The target is AP-4-A phosphorylase from Candidatus Cloacimonadota: MKCIFCYISAEKYLAENQYFFVIQDIHPITKGHSLIISKRHTTDFFSLQPEEMIALLDISKIMRNLLDEELHPEAYNLLMNCGSAAHQSIFHFHLHFIPRYHKDGLSLRAINAKLRSISF

We start from this nanobody, numbered sequentially along its chain: QVQLVESGGGLVQPGGSLRLSCAASGFTFSNAAMTWVRQAPGKGPEWIAVIFGKDSINRTDSTKGRFTISRDNAKNTLYLQMTSLKPEDTALYYCAKKRVVGRGGGYDYRGPGTQVTVSS

The predicted pose of the binder on its target:
Amino acid sequence: MKCIFCYISAEKYLAENQYFFVIQDIHPITKGHSLIISKRHTTDFFSLQPEEMIALLDISKIMRNLLDEELHPEAYNLLMNCGSAAHQSIFHFHLHFIPRYHKDGLSLRAINAKLRSISF
Amino acid sequence: QVQLVESGGGLVQPGGSLRLSCAASGFTFSNAAMTWVRQAPGKGPEWIAVIFGKDSINRTDSTKGRFTISRDNAKNTLYLQMTSLKPEDTALYYCAKKRVVGRGGGYDYRGPGTQVTVSS
């Protein structure tokens, strides 16, 4: 089976830098729920190289600024599952960038349950 | 309200140069990722280049080395410097602010465009 994150068209990108791109999640938990995805096919956070870690921080700040201006969230959950025991279902690095809003009614338990039920 | 107004198009001979401008208002311009898109008759939109802050990423090999995206945050203006123009560059050129929320790969905000015609 081909990796679905390796073949995403650049027209879907919300943001991009040297090592990462960002798309909307197709089943968003909250308005603005996005995925930061590595350009390199690598498994998880622990397989990232140092220059990729710098780029991950940089694109995360870009996404926060973009979402802040358009949607005005109060906070963010940044979540990633590393390994099948942690319910990683796609073994290509991706970070769930989840904006949070006043009284949005979602506990971390509810968010984790929704992430475990989502397949891309 | 986001408003984008393109200018600087026109009729130019092959090998010529043009600088397109995009005047922006209604949002914090310096925070926005901005792009140039062109649409030739009978073709779908073609994403030319994007600028994230001061860093630019060219999207199209056929324009790489000939077209340069830039911005002036003090003037709220996006630019596309075009050189070595070819007849296949004939298109409607518009600037866009990419959506961070919504459906598909459409642009959230775009201007009406400026026509570039390259003909002898």
């Amino acid at each position: 089976m081909k990796c679905i994150f390796c073949y995403i068209s650049a027209e879907k990108y919300l943001a991009e830098n040297q090592y990462f791109f960002v798309i909307q999640d197709i089943h968003p938990i909250t308005k603005g729920h996005s995925l930061i995805i590595s350009k390199r096919h690598t498994t998880d956070f622990f397989s990232l190289q140092p220059e990729e870690m710098i780029a991950l921080l940089d694109i995360s700040k870009i996404m926060r600024n973009l979402l802040d201006e358009e949607l005005h969230p109060e906070a963010y959950n940044l979540l990633m599952n590393c390994g099948s025991a942690a319910h990683q279902s796609i073994f290509h690095f991706h970070l769930h960038f989840i904006p949070r809003y006043h009284k949005d009614g979602l506990s971390l338990r509810a968010i984790n349950a929704k992430l475990r039920s989502i397949s891309f | 309200q986001v408003q984008l107004v393109e200018s600087g198009g026109g009729l130019v001979q092959p090998g010529g140069s043009l600088r397109l401008s995009c005047a922006a208002s209604g949002f914090t311009f310096s925070n926005a990722a901005m792009t140039w898109v062109r649409q030739a008759p009978g073709k779908g939109p073609e994403w030319i280049a994007v600028i994230f802050g001061k860093d630019s990423i060219n999207r199209t090999d056929s324009t790489k080395g000939r077209f340069t995206i830039s911005r002036d945050n003090a003037k709220n203006t996006l630019y596309l410097q075009m050189t070595s123009l070819k007849p296949e560059d004939t298109a409607l050129y518009y600037c866009a602010k990419k959506r961070v929320v919504g459906r598909g790969g459409g642009y959230d905000y775009r201007g009406p465009g400026t026509q570039v015609t390259v003909s002898s």

Every structure and effect we discuss comes from computed predictions, and none is measured.

Grafting T28W/F52K/V101S onto the starting design loosens its predicted grip. Originally, binder Thr28 hydrogen-bonds to target Glu69, Phe52 rests against target Ala15 and Glu16, and Val101 meets target Lys31 and Leu71. The variant cannot be placed reliably on the target, and we cannot single out one change. The start remains our working design.

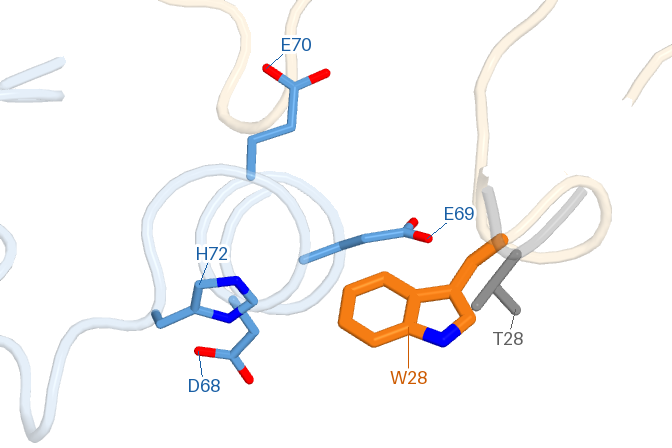
T28W is overlaid on the earlier pose, with the old side chain gray, the new one orange, and target Asp68, Glu69, Glu70 and His72 blue. Only one of the repeated predictions is pictured each time, with dashes for its possible hydrogen bonds; the discussion ignores those that don't recur across predictions.

Next comes the binder carrying S56R, which outperforms the working design in predicted binding. This CDR2 serine has no stable partner, whereas the longer arginine reaches target Glu16 and Gln18. Binder Asn58 also meets target Ala10, while Ile57 leaves target Glu16. The added reach may outweigh the like charge of nearby target Lys39. We keep the change.

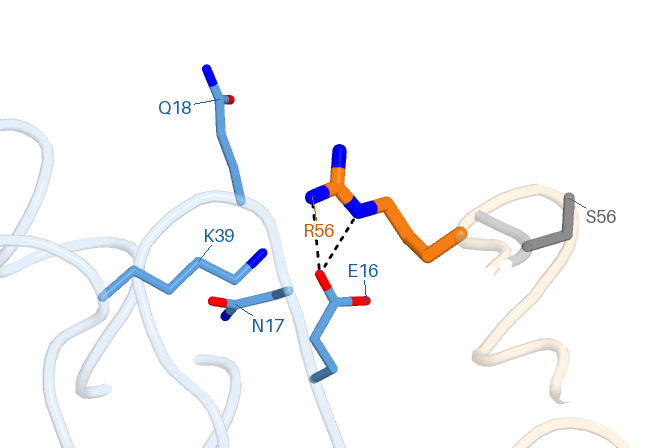
S56R appears with target Glu16, Asn17, Gln18 and Lys39, the old binder overlaid on the new pose.

In the presence of K54S/R99G/G102S, modelled binding is enhanced. Binder Ser54 hydrogen-bonds to the backbone and side chain of target Glu16, where lysine made no lasting contact. In CDR3, position 99 still only grazes the target, and 102 retains its backbone bond to target Gln24. Ser54 is a plausible contributor, but it is not tested alone. All three changes carry forward.

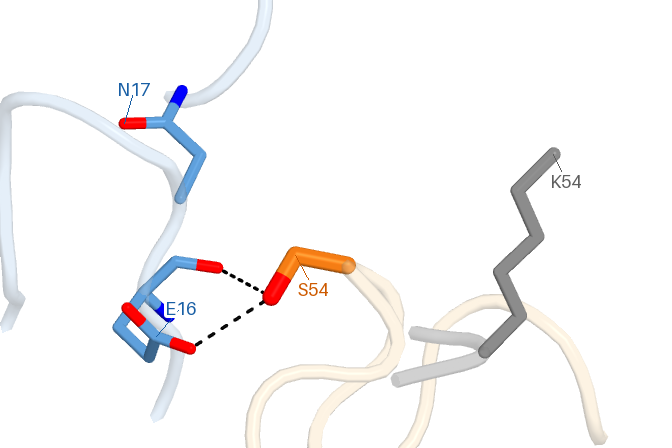
K54S appears with target Glu16 and Asn17, the old binder overlaid on the new pose.

As a result of F52K, predicted affinity decreases. The binder's ring lies against target Tyr13, Ala15 and Glu16. Lysine keeps the Glu16 contact and hydrogen-bonds to the backbone of target Ala10, but a flexible chain probably covers this patch less well.

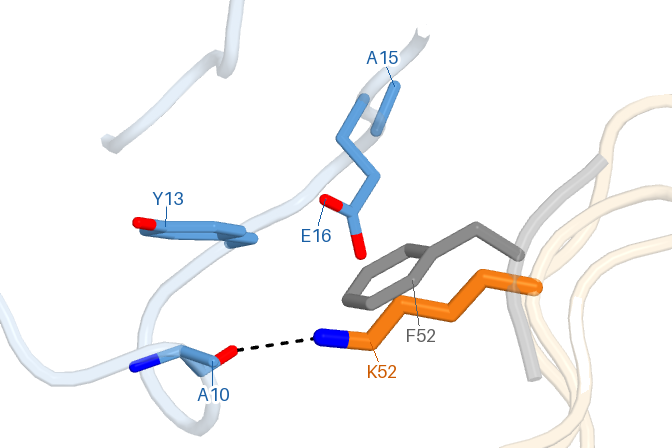
F52K is shown with target Ala10, Tyr13, Ala15 and Glu16.

Putting F52N into the working design weakens its predicted hold. Asparagine hydrogen-bonds to target Glu16 but gives up target Tyr13 and Ala15, and binder Ser54 loses a bond to that glutamate. Both replacements suggest that polar bonds do not make up for the ring's broad surface, so Phe52 stays.

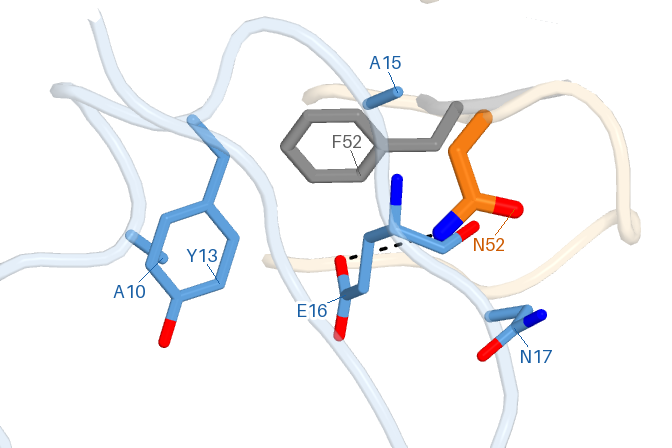
F52N is shown with target Ala10, Tyr13, Ala15, Glu16 and Asn17.

The variant carrying K97N falls far short of the working design in predicted binding. This CDR3 lysine forms a salt bridge with target Glu70. Asparagine, shorter and neutral, finds no stable partner, and the lost charge pair is the likely cause.

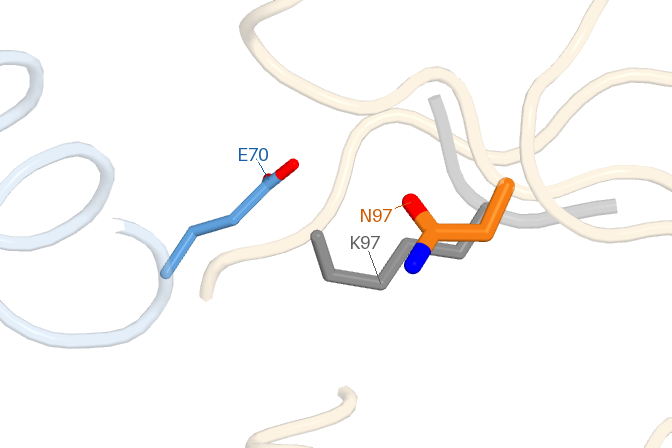
K97N is shown with target Glu70.

With R56Q/V101L/S102D, modelled binding appears essentially unaffected. Binder Gln56 still touches target Glu16, shedding both the salt bridge that arginine now makes there and the like charge near target Lys39. Binder Leu101 and Asp102 preserve their predecessors' contacts. Opposing effects could be cancelling, and we leave the working design as it is.

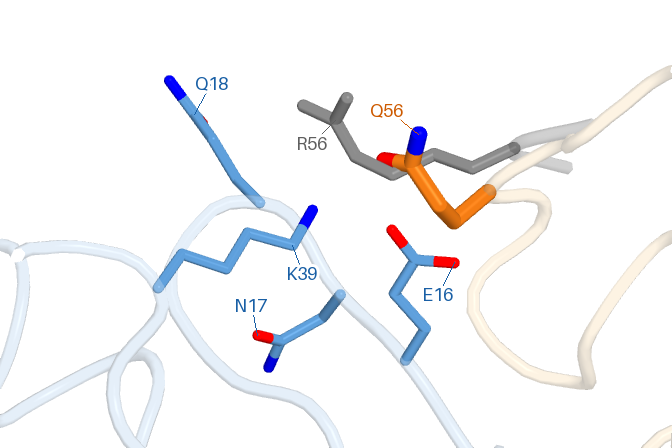
R56Q is shown with target Glu16, Asn17, Gln18 and Lys39.

Following F27D, computed affinity drops. This CDR1 phenylalanine only brushes target Glu69, but with aspartate in its place, neighbouring binder Thr28 loses its backbone bond to that glutamate. The ring may support the loop's shape, or the added negative charge may be repelled.

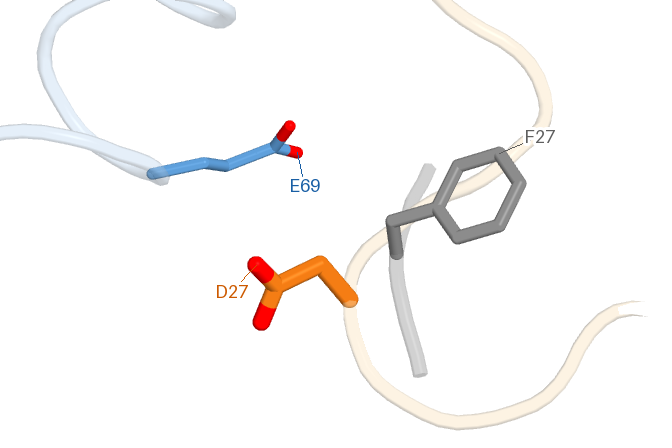
F27D is shown with target Glu69.

Grafting D55G onto the working design greatly tightens its predicted grip. Neither residue contacts the target steadily, so local contacts do not explain this. Over in CDR1, Thr28 and Asn31 gain hydrogen bonds to target Asn65, and Asn31 meets target Leu66, although some packing elsewhere is lost. Glycine's flexibility, or the removal of a negative charge, may let the binder settle differently. We keep it.

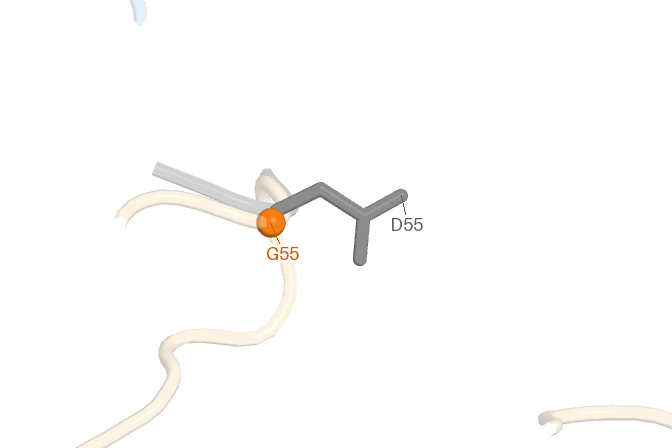
D55G is shown with no target residue near enough to draw.

The binder carrying G99Y underperforms the working design in predicted binding. Tyrosine presses against target Glu70, which glycine only grazed, but binder Lys97 loses its salt bridge to that glutamate and binder Tyr109 loses contact with it too. The added bulk seems to displace more useful partners.

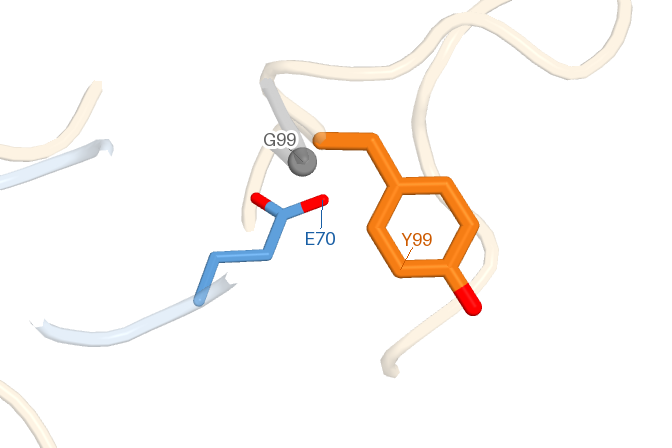
G99Y is shown with target Glu70.

In the presence of Y109A, modelled binding is sharply diminished. The CDR3 tyrosine lies against target Glu70, beyond alanine's reach. The CDR1 hydrogen bonds to target Asn65 also disappear, suggesting that the effect spreads across the interface.

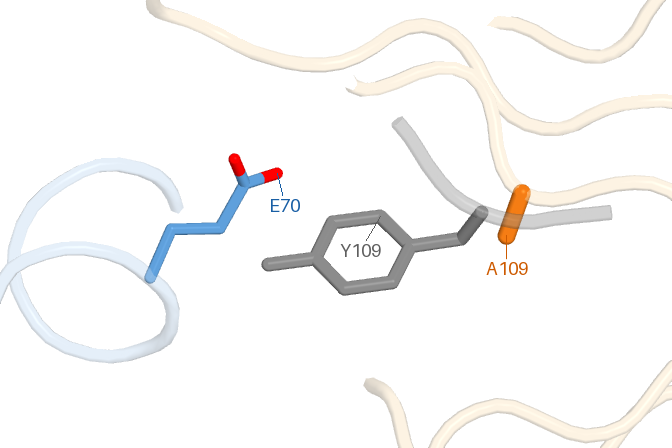
Y109A is shown with target Glu70.

After R103Y, predicted affinity holds about level. This CDR3 arginine has no regular partner, and tyrosine merely skims target Gln24, so neither seems to contribute much. We retain arginine.

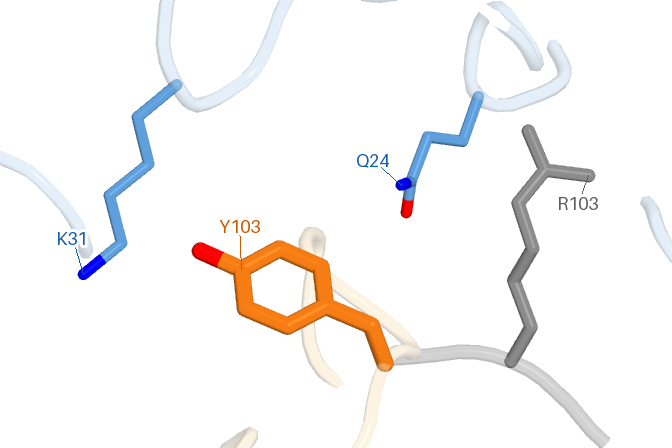
R103Y appears with target Gln24 and Lys31, the old binder overlaid on the new pose.

Adding V101I leaves the predicted grip much the same. Valine touches target Lys31, and the slightly larger isoleucine also reaches target Leu71. The extra hydrophobic contact brings no clear benefit, so valine stays.

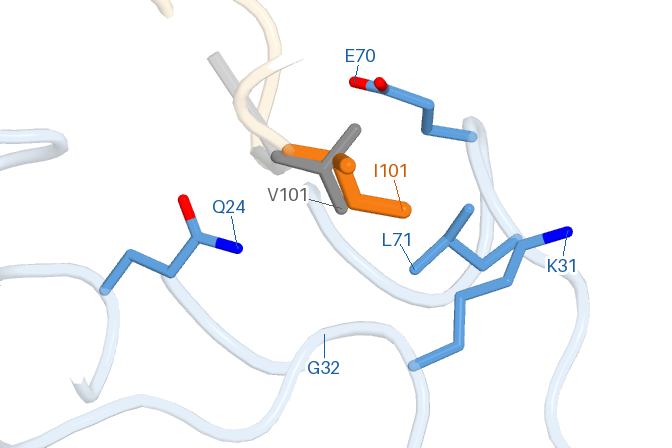
V101I is shown with target Gln24, Lys31, Gly32, Glu70 and Leu71.

The variant carrying F27M/R103Q/D108Y trails the working design in predicted binding. Binder Met27 brushes target Glu69 as phenylalanine does, while positions 103 and 108 make no lasting contact before or after. The contacts do not explain the loss or tell us which change causes it.

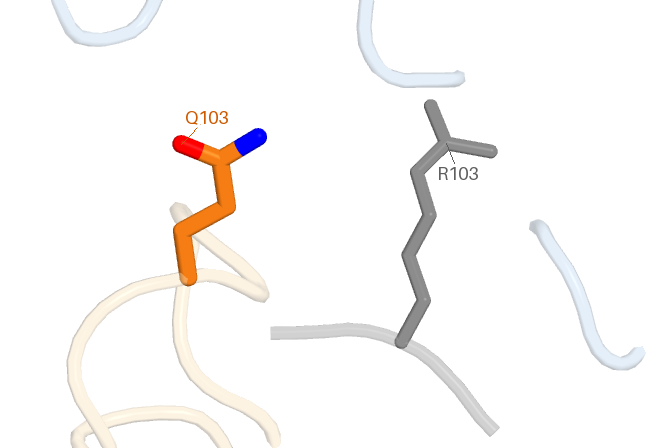
R103Q appears with the old binder overlaid on the new pose and no target residue near enough to draw.

With Y109R, modelled binding appears about unchanged. Arginine gives up the contact with target Glu70, just as alanine does, so that contact alone cannot explain alanine's large penalty. Perhaps a big side chain here supports the shape of CDR3. We stay with tyrosine.

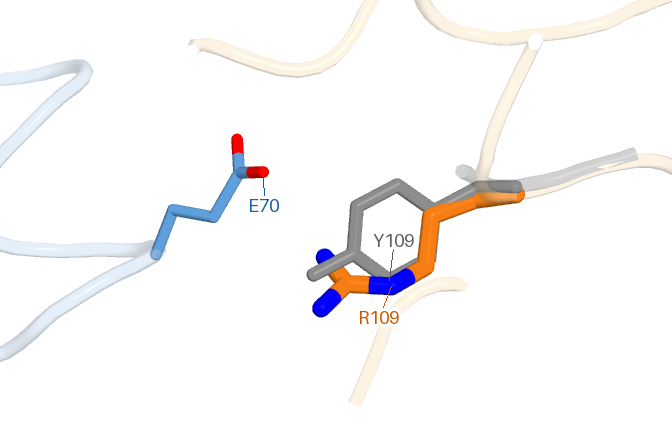
Y109R is shown with target Glu70.

Following G104M, computed affinity is roughly steady. Neither glycine nor methionine engages the target from this CDR3 position, which apparently has room to spare. The change is not carried forward.

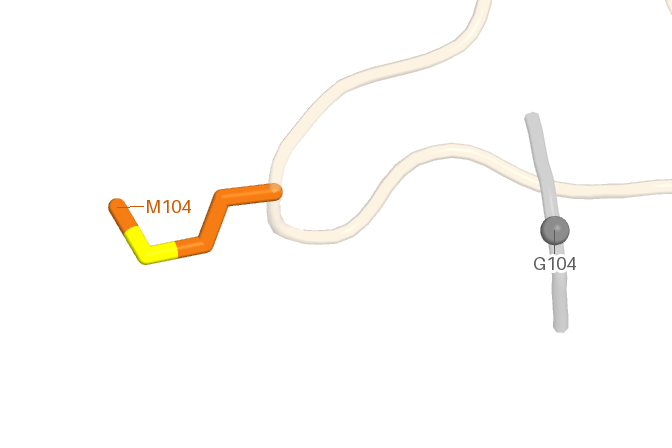
G104M appears with the old binder overlaid on the new pose and no target residue within drawing range.

Grafting R56K onto the working design greatly loosens its predicted grip. Lysine touches target Glu16 and Asn17, but loses the salt bridge to Glu16 while remaining near the positive target Lys39. The CDR1 bonds to target Asn65 go as well. Repulsion without a compensating bridge could explain why lysine fares badly when neutral glutamine was tolerated, though that was alongside other changes in an earlier design.

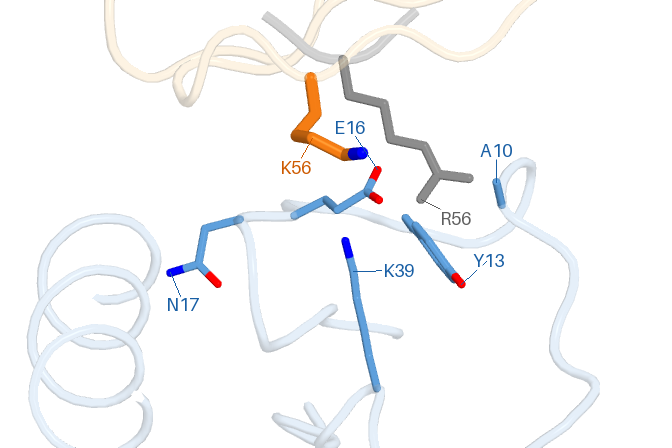
R56K is shown with target Ala10, Tyr13, Glu16, Asn17 and Lys39.

The binder carrying T28R/R103L/D108Y ranks far below the working design in predicted binding. Binder Arg28 keeps the backbone bond to target Glu69 but loses threonine's side-chain bonds to target Asn65 and Glu69. Binder Leu103 and Tyr108 only graze target Lys31 and Glu11, respectively. The lost bonds are a reasonable suspect, but no variant isolates T28R.

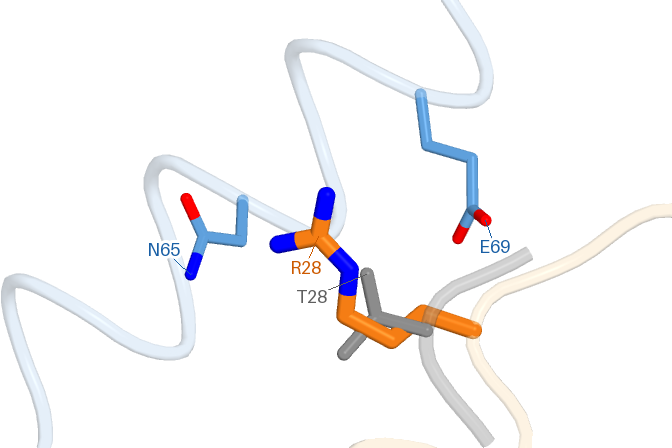
T28R is shown with target Asn65 and Glu69.

The best design overall carries K54S/D55G/S56R/R99G/G102S, has a confidently modelled interface, and is predicted to bind far better than the start: QVQLVESGGGLVQPGGSLRLSCAASGFTFSNAAMTWVRQAPGKGPEWIAVIFGSGRINRTDSTKGRFTISRDNAKNTLYLQMTSLKPEDTALYYCAKKGVVSRGGGYDYRGPGTQVTVSS

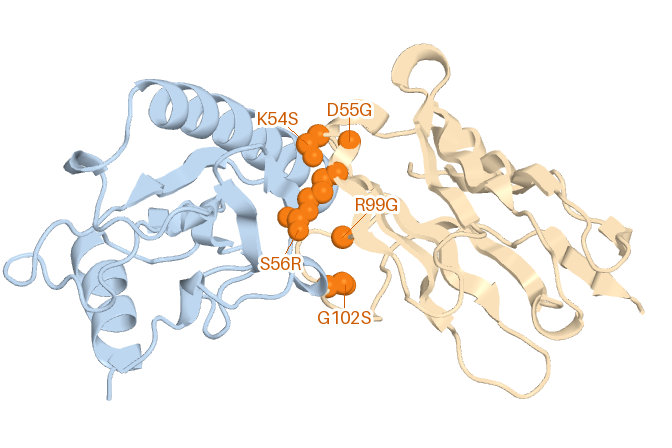
The whole final complex shows the target in pale blue and the binder in pale orange, with side chains that differ from the start as orange spheres.

So what does this target want from a binder? Around target Glu70, the predictions favor a salt bridge from binder Lys97, no bulky ring at 99, and a large side chain, tyrosine or arginine, at 109. Binder Val100 covers target Leu66, Leu67 and Leu71, and binder Lys98 bonds to the target's backbone, though neither is varied here.

Around target Glu16, they favor a binder with an aromatic ring at 52, glycine at 55 and arginine at 56, with Ser54 supplying a hydrogen bond. At target Asn65 and Glu69, the favored pose uses the small polar side chains of binder Thr28 and Asn31.

The predictions argue against lysine or asparagine at binder position 52, lysine at 56, aspartate at 27 or 55, and shortening the side chains at 97 or 109. Binder positions 101, 103 and 104 tolerate the single changes tried, with no clear predicted gain.